The target was the stage 0 sporulation protein A homolog from a Lachnospiraceae bacterium, possibly a single domain of it.

Target sequence: MNQILVVEDNEDYQELLVNFLSNSGFTVTTANDGLQAFDCMEEREFDLIILDIMLPKIDGFTFCELIRKKSDIPIIMLTAKFSEEDQLRGYSLKVDEYVSKTISMPLLVSKVEAILRRSGKISENEIVSFNGIILDINSHTVKINGSDVEFTLKEFDILYELMKAGGGVVTRKSLLSKLWDYEYYEDTRIVDTHIKNIRRKLGANDCIETVRGIGYKLG

Starting minibinder sequence: MTEEEKKLLEEAFKLIQEFAEKAKELKNSEDEEVKEKIEEYESELEKFPIMYSVYLKDGGIEDNEIVKKIFFRFLRRFKKKIKKMLKELQ

This is the structural model for those sequences.
Amino acid sequence: MNQILVVEDNEDYQELLVNFLSNSGFTVTTANDGLQAFDCMEEREFDLIILDIMLPKIDGFTFCELIRKKSDIPIIMLTAKFSEEDQLRGYSLKVDEYVSKTISMPLLVSKVEAILRRSGKISENEIVSFNGIILDINSHTVKINGSDVEFTLKEFDILYELMKAGGGVVTRKSLLSKLWDYEYYEDTRIVDTHIKNIRRKLGANDCIETVRGIGYKLG
Amino acid sequence: MTEEEKKLLEEAFKLIQEFAEKAKELKNSEDEEVKEKIEEYESELEKFPIMYSVYLKDGGIEDNEIVKKIFFRFLRRFKKKIKKMLKELQ
């Protein structure tokens, strides 16, 4: 189980992070400042750090500088306000992501998953299959009855979310929150468009059921 | 939103506006202690737009109950904190 260190002094925002990360299968350790974060790192190893730039005692950039003297551990920096100067500074310290604290929690979790996969720290089932449909998670490829079929990144991700639900209903809103930024999508029809394209590509192996007014499931 | 939750939000917005007016009043102060308090308090106020934005995205669209619970708990604490900060600036 992957170990995530969350360094954040706002206890309510910290609880949001812990809730969403833990529900996604991560073990989360919290620190309220850079000194606590260093203590945590002496006691155990972490696979990724989520780090607020504005911390009491030792600020986030200073903390990152100290970590980079001895570790290439993946870091996501959170900021209340973007600045080009801060973004460039983060890149010079090999920060993996520099994101707004207003990011939706499902999208943040998706970024954590992507970074851990890239760094080889997520142990995945390489193959997920259902109804003659085979997803290779590492290569992001789809085979239907043994033949390669080209799926876009969004189409693959939707199908994977449906497979992870194990026959449960995945709402249109859940798909939007996990795979798209909410700011531009009050209309769930973009999900329906992608489902239509997925169904066309699945052909005779189409196993997607519409749950009217709610969402989709594999069945 | 319940009526109680709408009232909490309205009160929080009023308190933020009240603080902004008080801070503008005190910006002409040459007292370094007052200036330092204003900066500290402004840092605390910045938490609201962050928490509110996450609430709108994840509590409103997803109707996530845990996000709603966390946001309104934060909001009650936030109101108390701003009221205290306003009293300390009198």

All structures and effects described here were computed, and none was measured by experiment.

## Candidate 1: positions 54 and 74

With binder valine 54 changed to alanine and phenylalanine 74 to histidine, predicted binding appeared greatly diminished. In the starting design, Val54 on the binder's second helix lay against target Leu16 and Met105, and Phe74 on the third helix against target Asp12. The candidate could not be placed reliably on the target. Loss of nonpolar surface was a plausible cause, though neither substitution could be blamed individually. The starting sequence remained the working design.

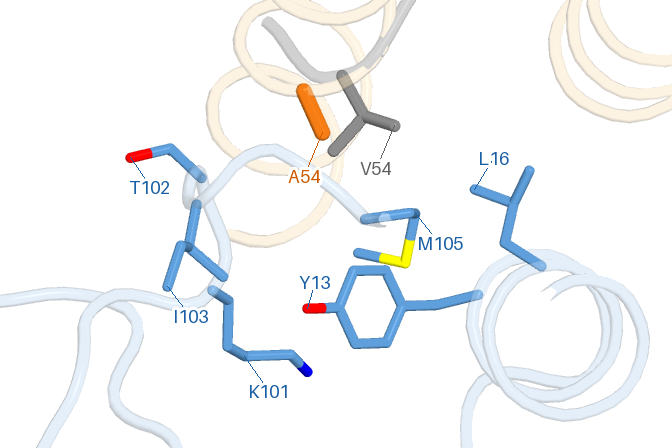
Valine 54 to alanine, overlaid on the earlier pose near Leu16 and Met105, with the old side chain gray, the new one orange and target residues blue. These views use one predicted model apiece and draw its polar contacts as dashes; only those that persist from model to model count as bonds in the text.

## Candidate 2: positions 47 and 66

Changing lysine 47 to glutamine and isoleucine 66 to phenylalanine gave a complex predicted to be tighter than the working design. Gln47, on the second helix, kept the lysine's contact with target Asn10. On the third helix, Ile66 had reached only target Asn19, whereas Phe66 also covered Glu15 and Leu16. Elsewhere, binder Glu46 gained a salt bridge to target Lys81, and binder Lys57 left target Tyr182. The ring's broader coverage may have helped, but its share could not be separated. Both substitutions were carried forward.

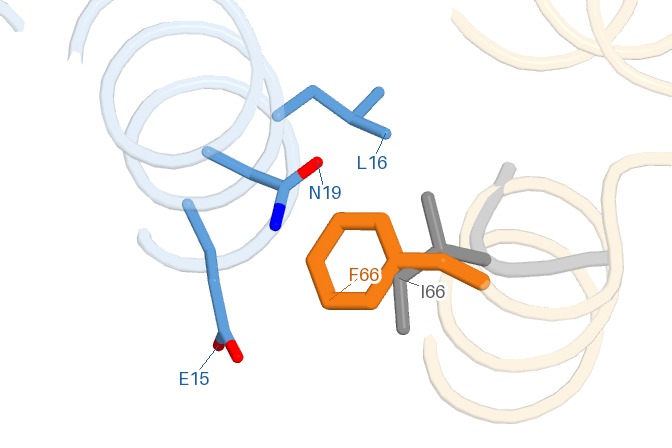
Isoleucine 66 to phenylalanine, with target Glu15, Leu16 and Asn19.

## Candidate 3: position 46

The glutamate 46 to asparagine variant was judged an equivalent binder in the prediction. Glu46 had paired with Lys81 in a target loop, while the shorter, uncharged asparagine made no lasting contact. The salt bridge therefore seemed to contribute little, as is common when water competes for both charges. The working design kept Glu46.

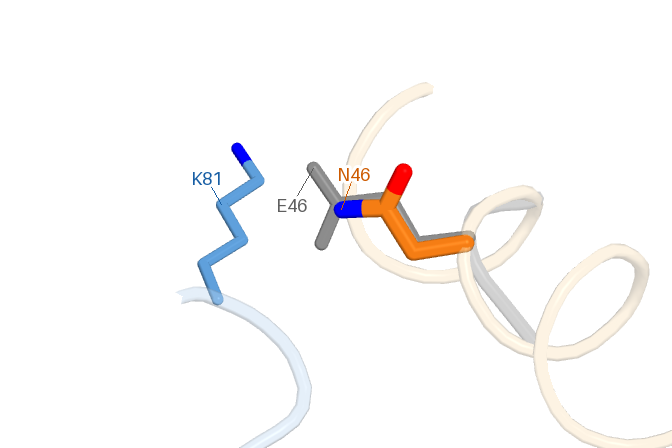
Glutamate 46 to asparagine, with target Lys81.

## Candidate 4: positions 46 and 73

For the variant changing both glutamate 46 and arginine 73 to tyrosine, predicted binding deteriorated sharply. Arg73, on the third helix, had formed salt bridges with target Asp12 and Glu15, which a neutral tyrosine could not reproduce. No dependable model of the complex emerged. Since the Glu46 bridge had seemed dispensable, suspicion fell on the loss of Arg73, although a bulky ring at 46 might also have interfered. Neither substitution was retained.

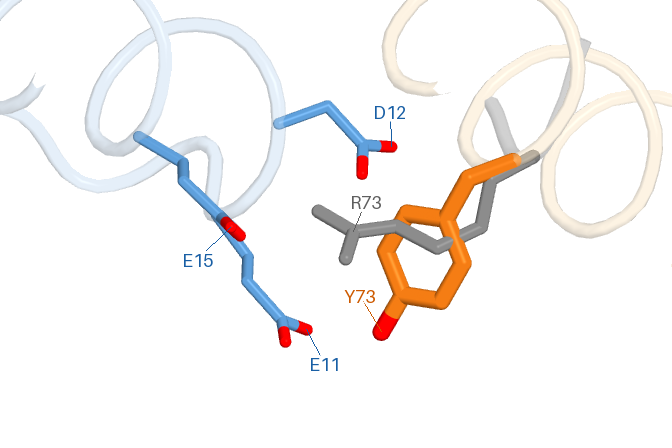
Arginine 73 to tyrosine, overlaid on the earlier pose near target Glu11, Asp12 and Glu15.

## Candidate 5: positions 50 and 66

The computed effect of changing isoleucine 50 to threonine and phenylalanine 66 to tyrosine was strongly unfavorable for binding. Ile50, on the second helix, had rested against target Tyr13, Ala80 and Lys101, and the smaller threonine lost Ala80. Tyr66 stayed against target Leu16 and Asn19 but now met Glu15 through a hydrogen bond. Binder Ile61 also left target Lys173. Each substitution put a hydroxyl at a formerly nonpolar contact, and the new bond may not have repaid the cost of shedding water. Both were discarded.

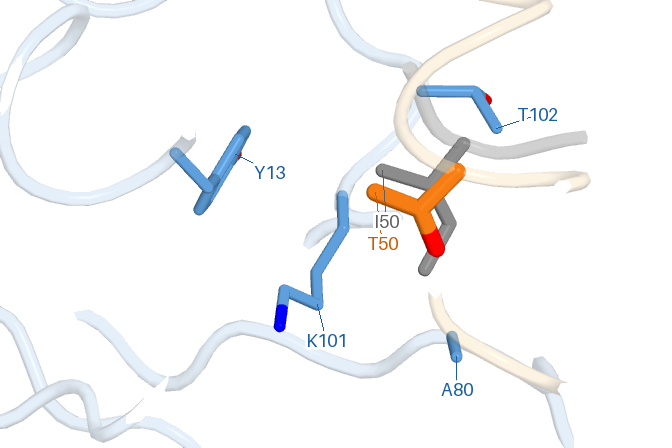
Isoleucine 50 to threonine, with target Tyr13, Ala80 and Lys101.

## Candidate 6: position 61

With isoleucine 61 changed to threonine, predicted binding appeared essentially unaffected. Ile61, late in the second helix, had leaned on target Lys173, whereas threonine found no consistent partner. Contact with that long, flexible side chain was apparently worth little. The working design retained Ile61.

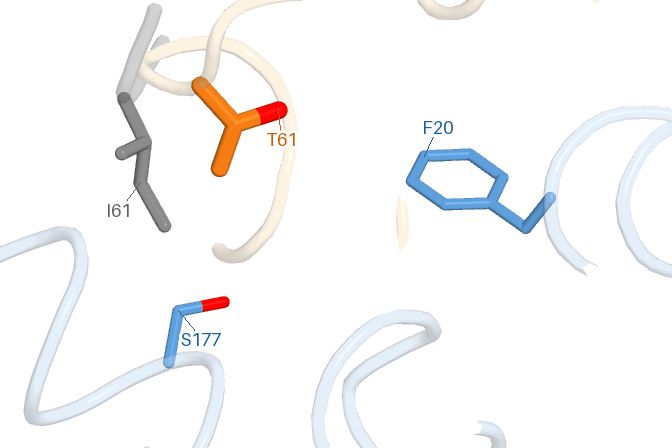
Isoleucine 61 to threonine, with the old binder overlaid on the new pose near target Phe20 and Ser177.

## Candidate 7: positions 67 and 70

Changing valine 67 to glycine and isoleucine 70 to valine gave a complex predicted to be much looser than the working design. Both positions lay on the third helix. Val67 had covered target Leu16 and Phe20, but glycine only grazed Leu16. Val70 kept target Asp12 and Leu16 while losing Glu15. Binder Val54 and Lys57 settled against target Thr102, and binder Ile61 left target Lys173. The pair probably left the hydrophobic patch underfilled, and glycine may also have weakened the helix. Neither was kept.

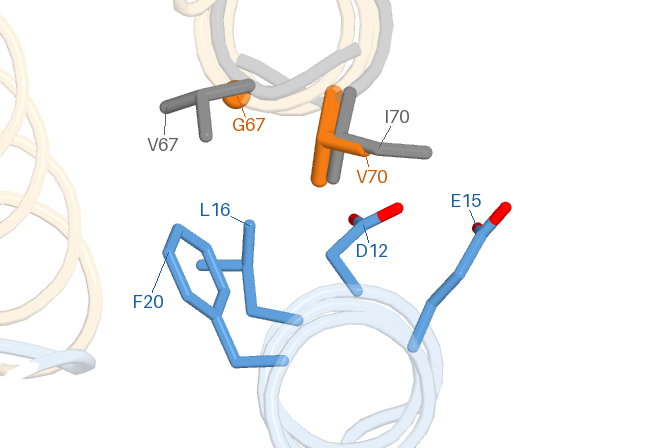
Isoleucine 70 to valine and valine 67 to glycine, with target Asp12, Glu15, Leu16 and Phe20.

## Candidate 8: positions 47 and 67

The variant combining glutamine 47 to valine with valine 67 to isoleucine was predicted to be an impaired binder. Val47 scarcely reached target Asn10, against which glutamine had rested. Ile67 met the same target residues as valine, Leu16 and Phe20, and binder Lys57 regained target Tyr182. A short nonpolar side chain may have suited Asn10 poorly, or the extra carbon at 67 may have crowded the patch. The working design was unchanged.

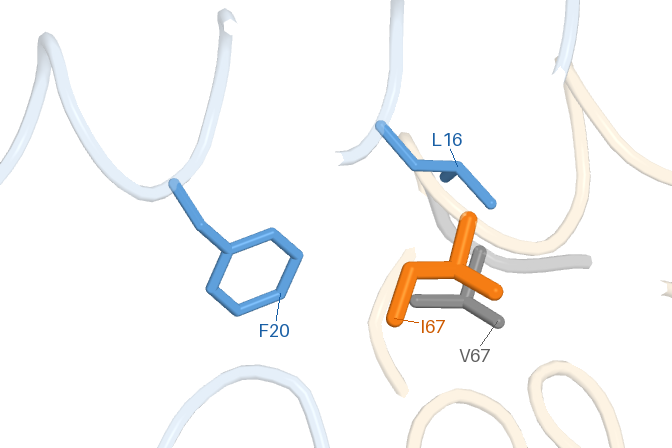
Valine 67 to isoleucine, with target Leu16 and Phe20.

## Candidate 9: positions 46 and 57

For the variant changing glutamate 46 to asparagine and lysine 57 to alanine, predicted binding deteriorated. Asn46 again gave up target Lys81. Lys57, on the second helix, had hydrogen-bonded to the backbone of target Thr102, lain along Ser104 and paired with Glu183, whereas alanine merely brushed Ser104. Binder Ile61 also lost target Lys173. Because Asn46 alone had been neutral, the decline most likely came from removing the lysine's reach and charge. The pair was set aside.

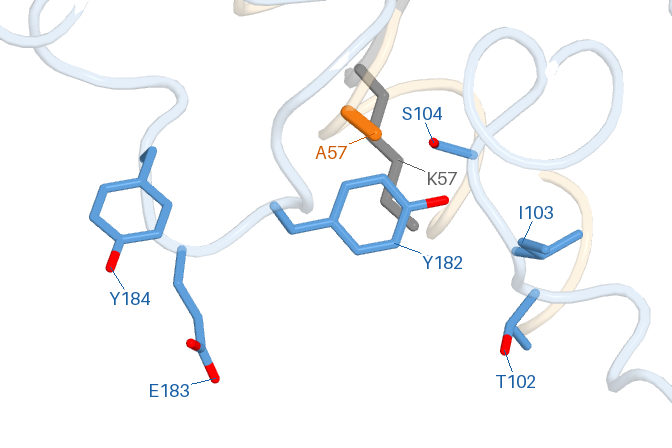
Lysine 57 to alanine, with target Thr102, Ser104 and Glu183.

## Candidate 10: positions 66 and 70

The modelled effect of changing phenylalanine 66 to threonine and isoleucine 70 to asparagine was highly unfavorable for binding. Thr66 abandoned target Glu15 and Leu16 and hardly reached Asn19. Asn70 still touched target Leu16, but replaced isoleucine's packing on Asp12 and Glu15 with hydrogen bonds to the Asp12 backbone and to Glu15. Binder Arg73 lost its salt bridge to target Asp12. Polar bonds seemed a poor exchange for nonpolar coverage of this target helix, and both substitutions were dropped.

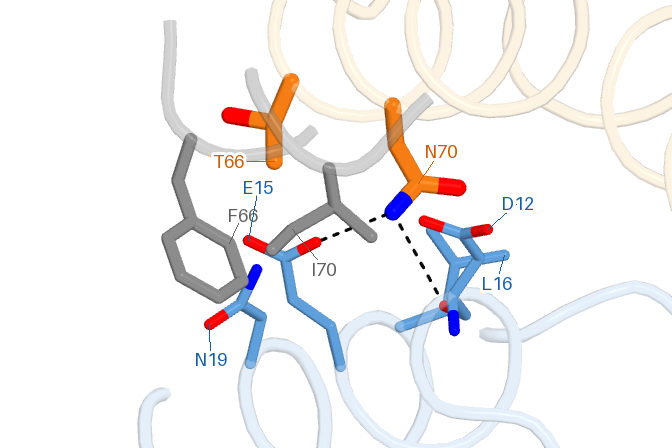
Isoleucine 70 to asparagine and phenylalanine 66 to threonine, with target Asp12, Glu15, Leu16 and Asn19.

## Candidate 11: position 49

With proline 49 changed to tyrosine, predicted binding appeared enhanced. Both side chains had only marginal contact with target Thr102, so direct contacts did not explain the gain. Elsewhere, binder Val54 came against Thr102, and binder Glu46 traded its salt bridge to target Lys81 for contact with Ala80. Proline lacks the backbone NH that helices use for hydrogen bonding, so its removal may have let the second helix sit better. This candidate became the working design.

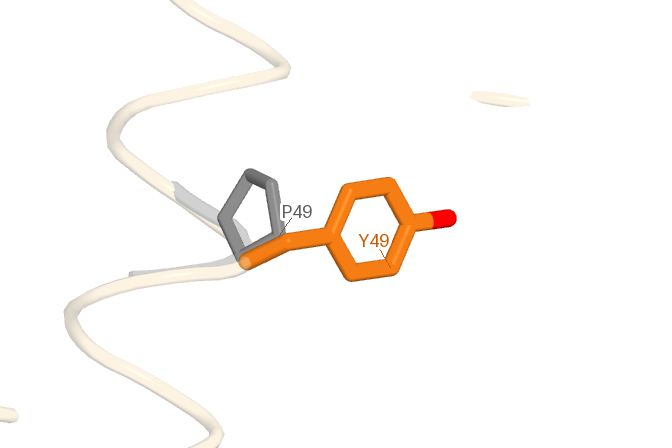
Proline 49 to tyrosine, with no target residue near enough to be drawn.

## Candidate 12: positions 50 and 74

Changing isoleucine 50 to leucine and phenylalanine 74 to methionine gave a complex predicted to be far looser than the working design. Leu50 held target Tyr13 and Lys101 but missed Ala80, while Met74 preserved the contact with target Asp12. Binder Glu46 also lost Ala80, and binder Val54 lost target Thr102 and Met105. Both replacements were hydrophobic, suggesting that shape mattered at one or both positions. Neither was adopted.

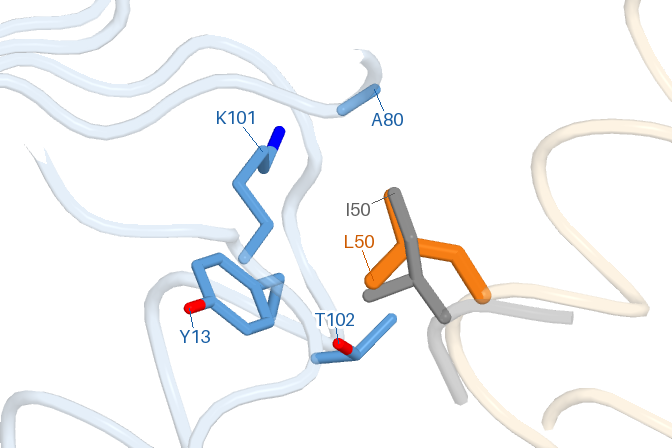
Isoleucine 50 to leucine, with target Tyr13, Ala80 and Lys101.

## Candidate 13: position 77

The arginine 77 to lysine variant was predicted to be an equivalent binder. From the third helix, lysine made the same salt bridges to target Glu11 and Asp12 as arginine had. This acidic patch seemed content with either long, positively charged side chain. Arg77 stayed in the working design.

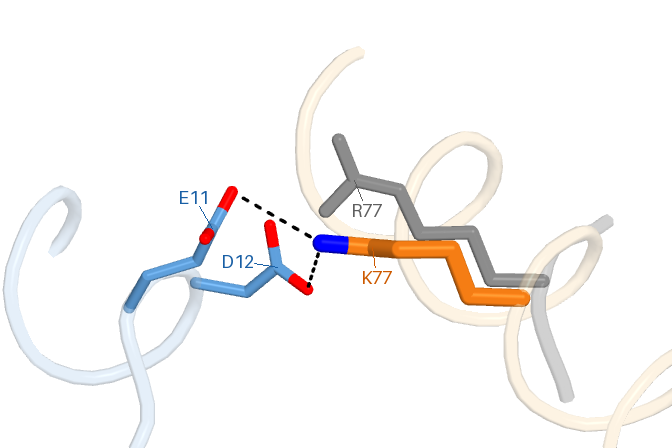
Arginine 77 to lysine, with target Glu11 and Asp12.

## Candidate 14: positions 2 and 50

For the variant changing threonine 2 to serine and isoleucine 50 to alanine, predicted binding deteriorated. Position 2, in the binder's N-terminal loop, made no persistent target contact in either form. Ala50 kept target Lys101 but lost Tyr13 and Ala80. Binder Gln47 moved its hydrogen bond from target Asn10 to Lys101, and binder Arg77 added packing on target Asp12. At target Thr102, binder Ser53 gained a backbone hydrogen bond while binder Val54 lost contact. The space vacated at 50 was the likelier cause, though it was not tested alone. Both substitutions were discarded.

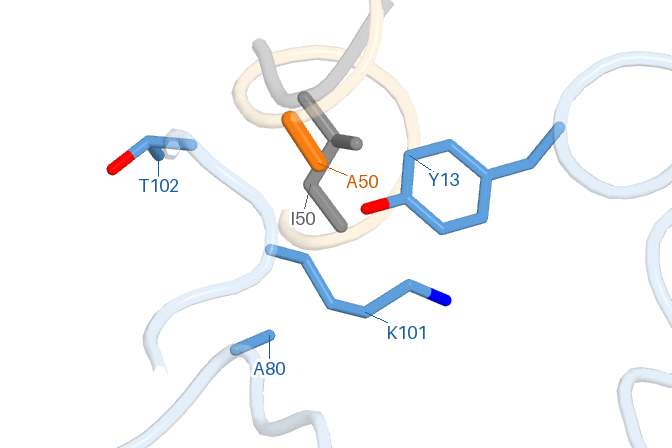
Isoleucine 50 to alanine, with target Tyr13, Ala80 and Lys101.

## Candidate 15: position 51

The computed effect of changing methionine 51 to glutamate was severely unfavorable for binding. Met51, on the second helix, had nestled against target Asp12, Tyr13 and Leu16, and the candidate yielded no trustworthy bound arrangement. Glutamate would presumably have buried a negative charge against hydrophobic side chains and next to the like charge of Asp12. Met51 was retained.

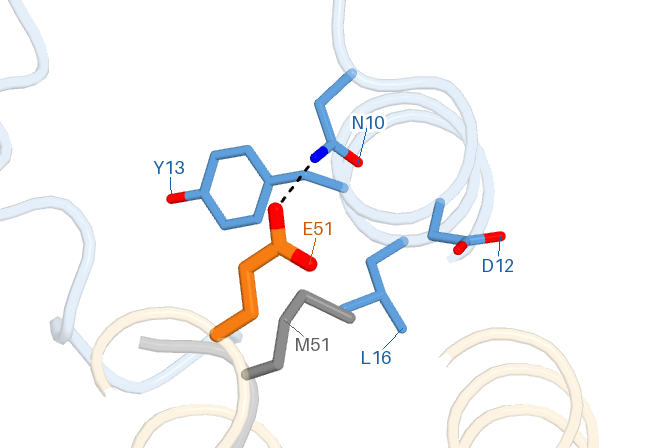
Methionine 51 to glutamate, with target Asp12, Tyr13 and Leu16.

## Candidate 16: positions 54 and 61

With valine 54 changed to tyrosine and isoleucine 61 to glycine, predicted binding appeared diminished. Tyr54 kept valine's contacts with target Thr102 and Met105, added Tyr13, Leu16, Lys101 and Ile103, and hydrogen-bonded to the backbone of Lys101 and Ile103. Gly61 lost target Lys173 and Tyr185. Binder Gln47 switched its hydrogen bond from target Asn10 to Lys101, binder Ile50 gained and Ser53 lost target Thr102, and binder Glu46 left target Ala80. The ring may have displaced its neighbors, or glycine may have loosened a helix that had tolerated threonine. Neither substitution was kept.

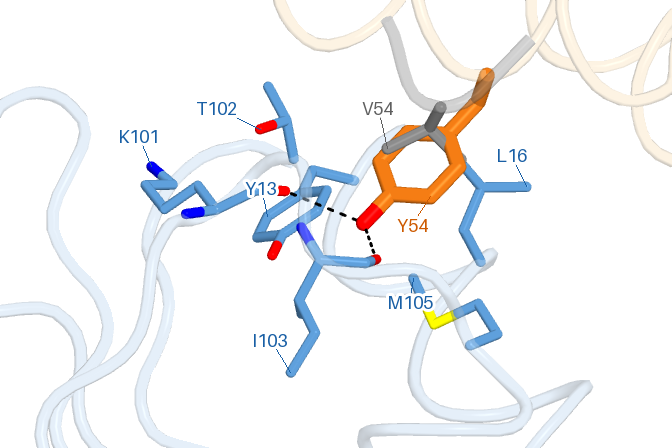
Valine 54 to tyrosine, with target Tyr13, Leu16, Lys101, Thr102, Ile103 and Met105.

## What the predictions favored

The best design was candidate 11, which carried lysine 47 to glutamine, proline 49 to tyrosine and isoleucine 66 to phenylalanine. Its interface was modelled with confidence, and it was predicted to bind far better than the starting design.

Final sequence: MTEEEKKLLEEAFKLIQEFAEKAKELKNSEDEEVKEKIEEYESELEQFYIMYSVYLKDGGIEDNEFVKKIFFRFLRRFKKKIKKMLKELQ

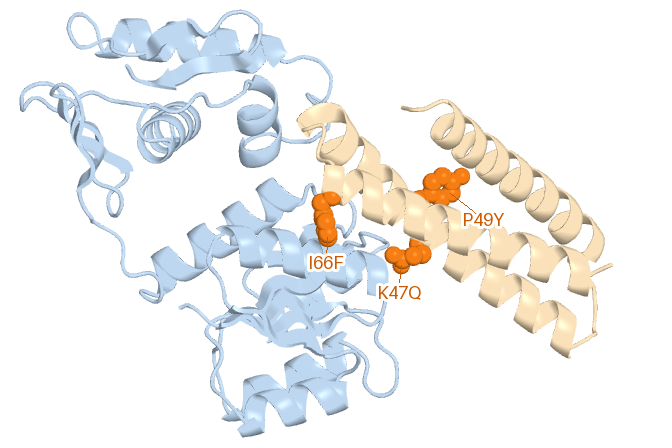
The final complex, with the target pale blue, the binder pale orange and the side chains that differ from the start as orange spheres.

The predictions favored closely fitted nonpolar side chains over target Tyr13, Leu16, Phe20 and their neighbors. The binder supplied Ile50, Met51 and Val54 from its second helix, and Phe66, Val67, Ile70 and Phe74 from its third. Apart from Met51, these were varied only in pairs, so their individual importance remained inferred. Every replacement of Ile50 lost target Ala80 and belonged to a candidate predicted to bind less well.

Around this core, the models favored positive charge at binder positions 73 and 77, facing target Glu11, Asp12 and Glu15, with lysine serving as well as arginine at 77. They also favored Lys57 reaching the target's Thr102 backbone, Gln47 beside target Asn10, and tyrosine over proline at 49. Binder positions 46 and 61 tolerated asparagine and threonine, respectively. The predictions argued against negative charge at 51, against shrinking the core side chains or making them polar, and against assuming that extra contacts or hydrogen bonds meant a better fit.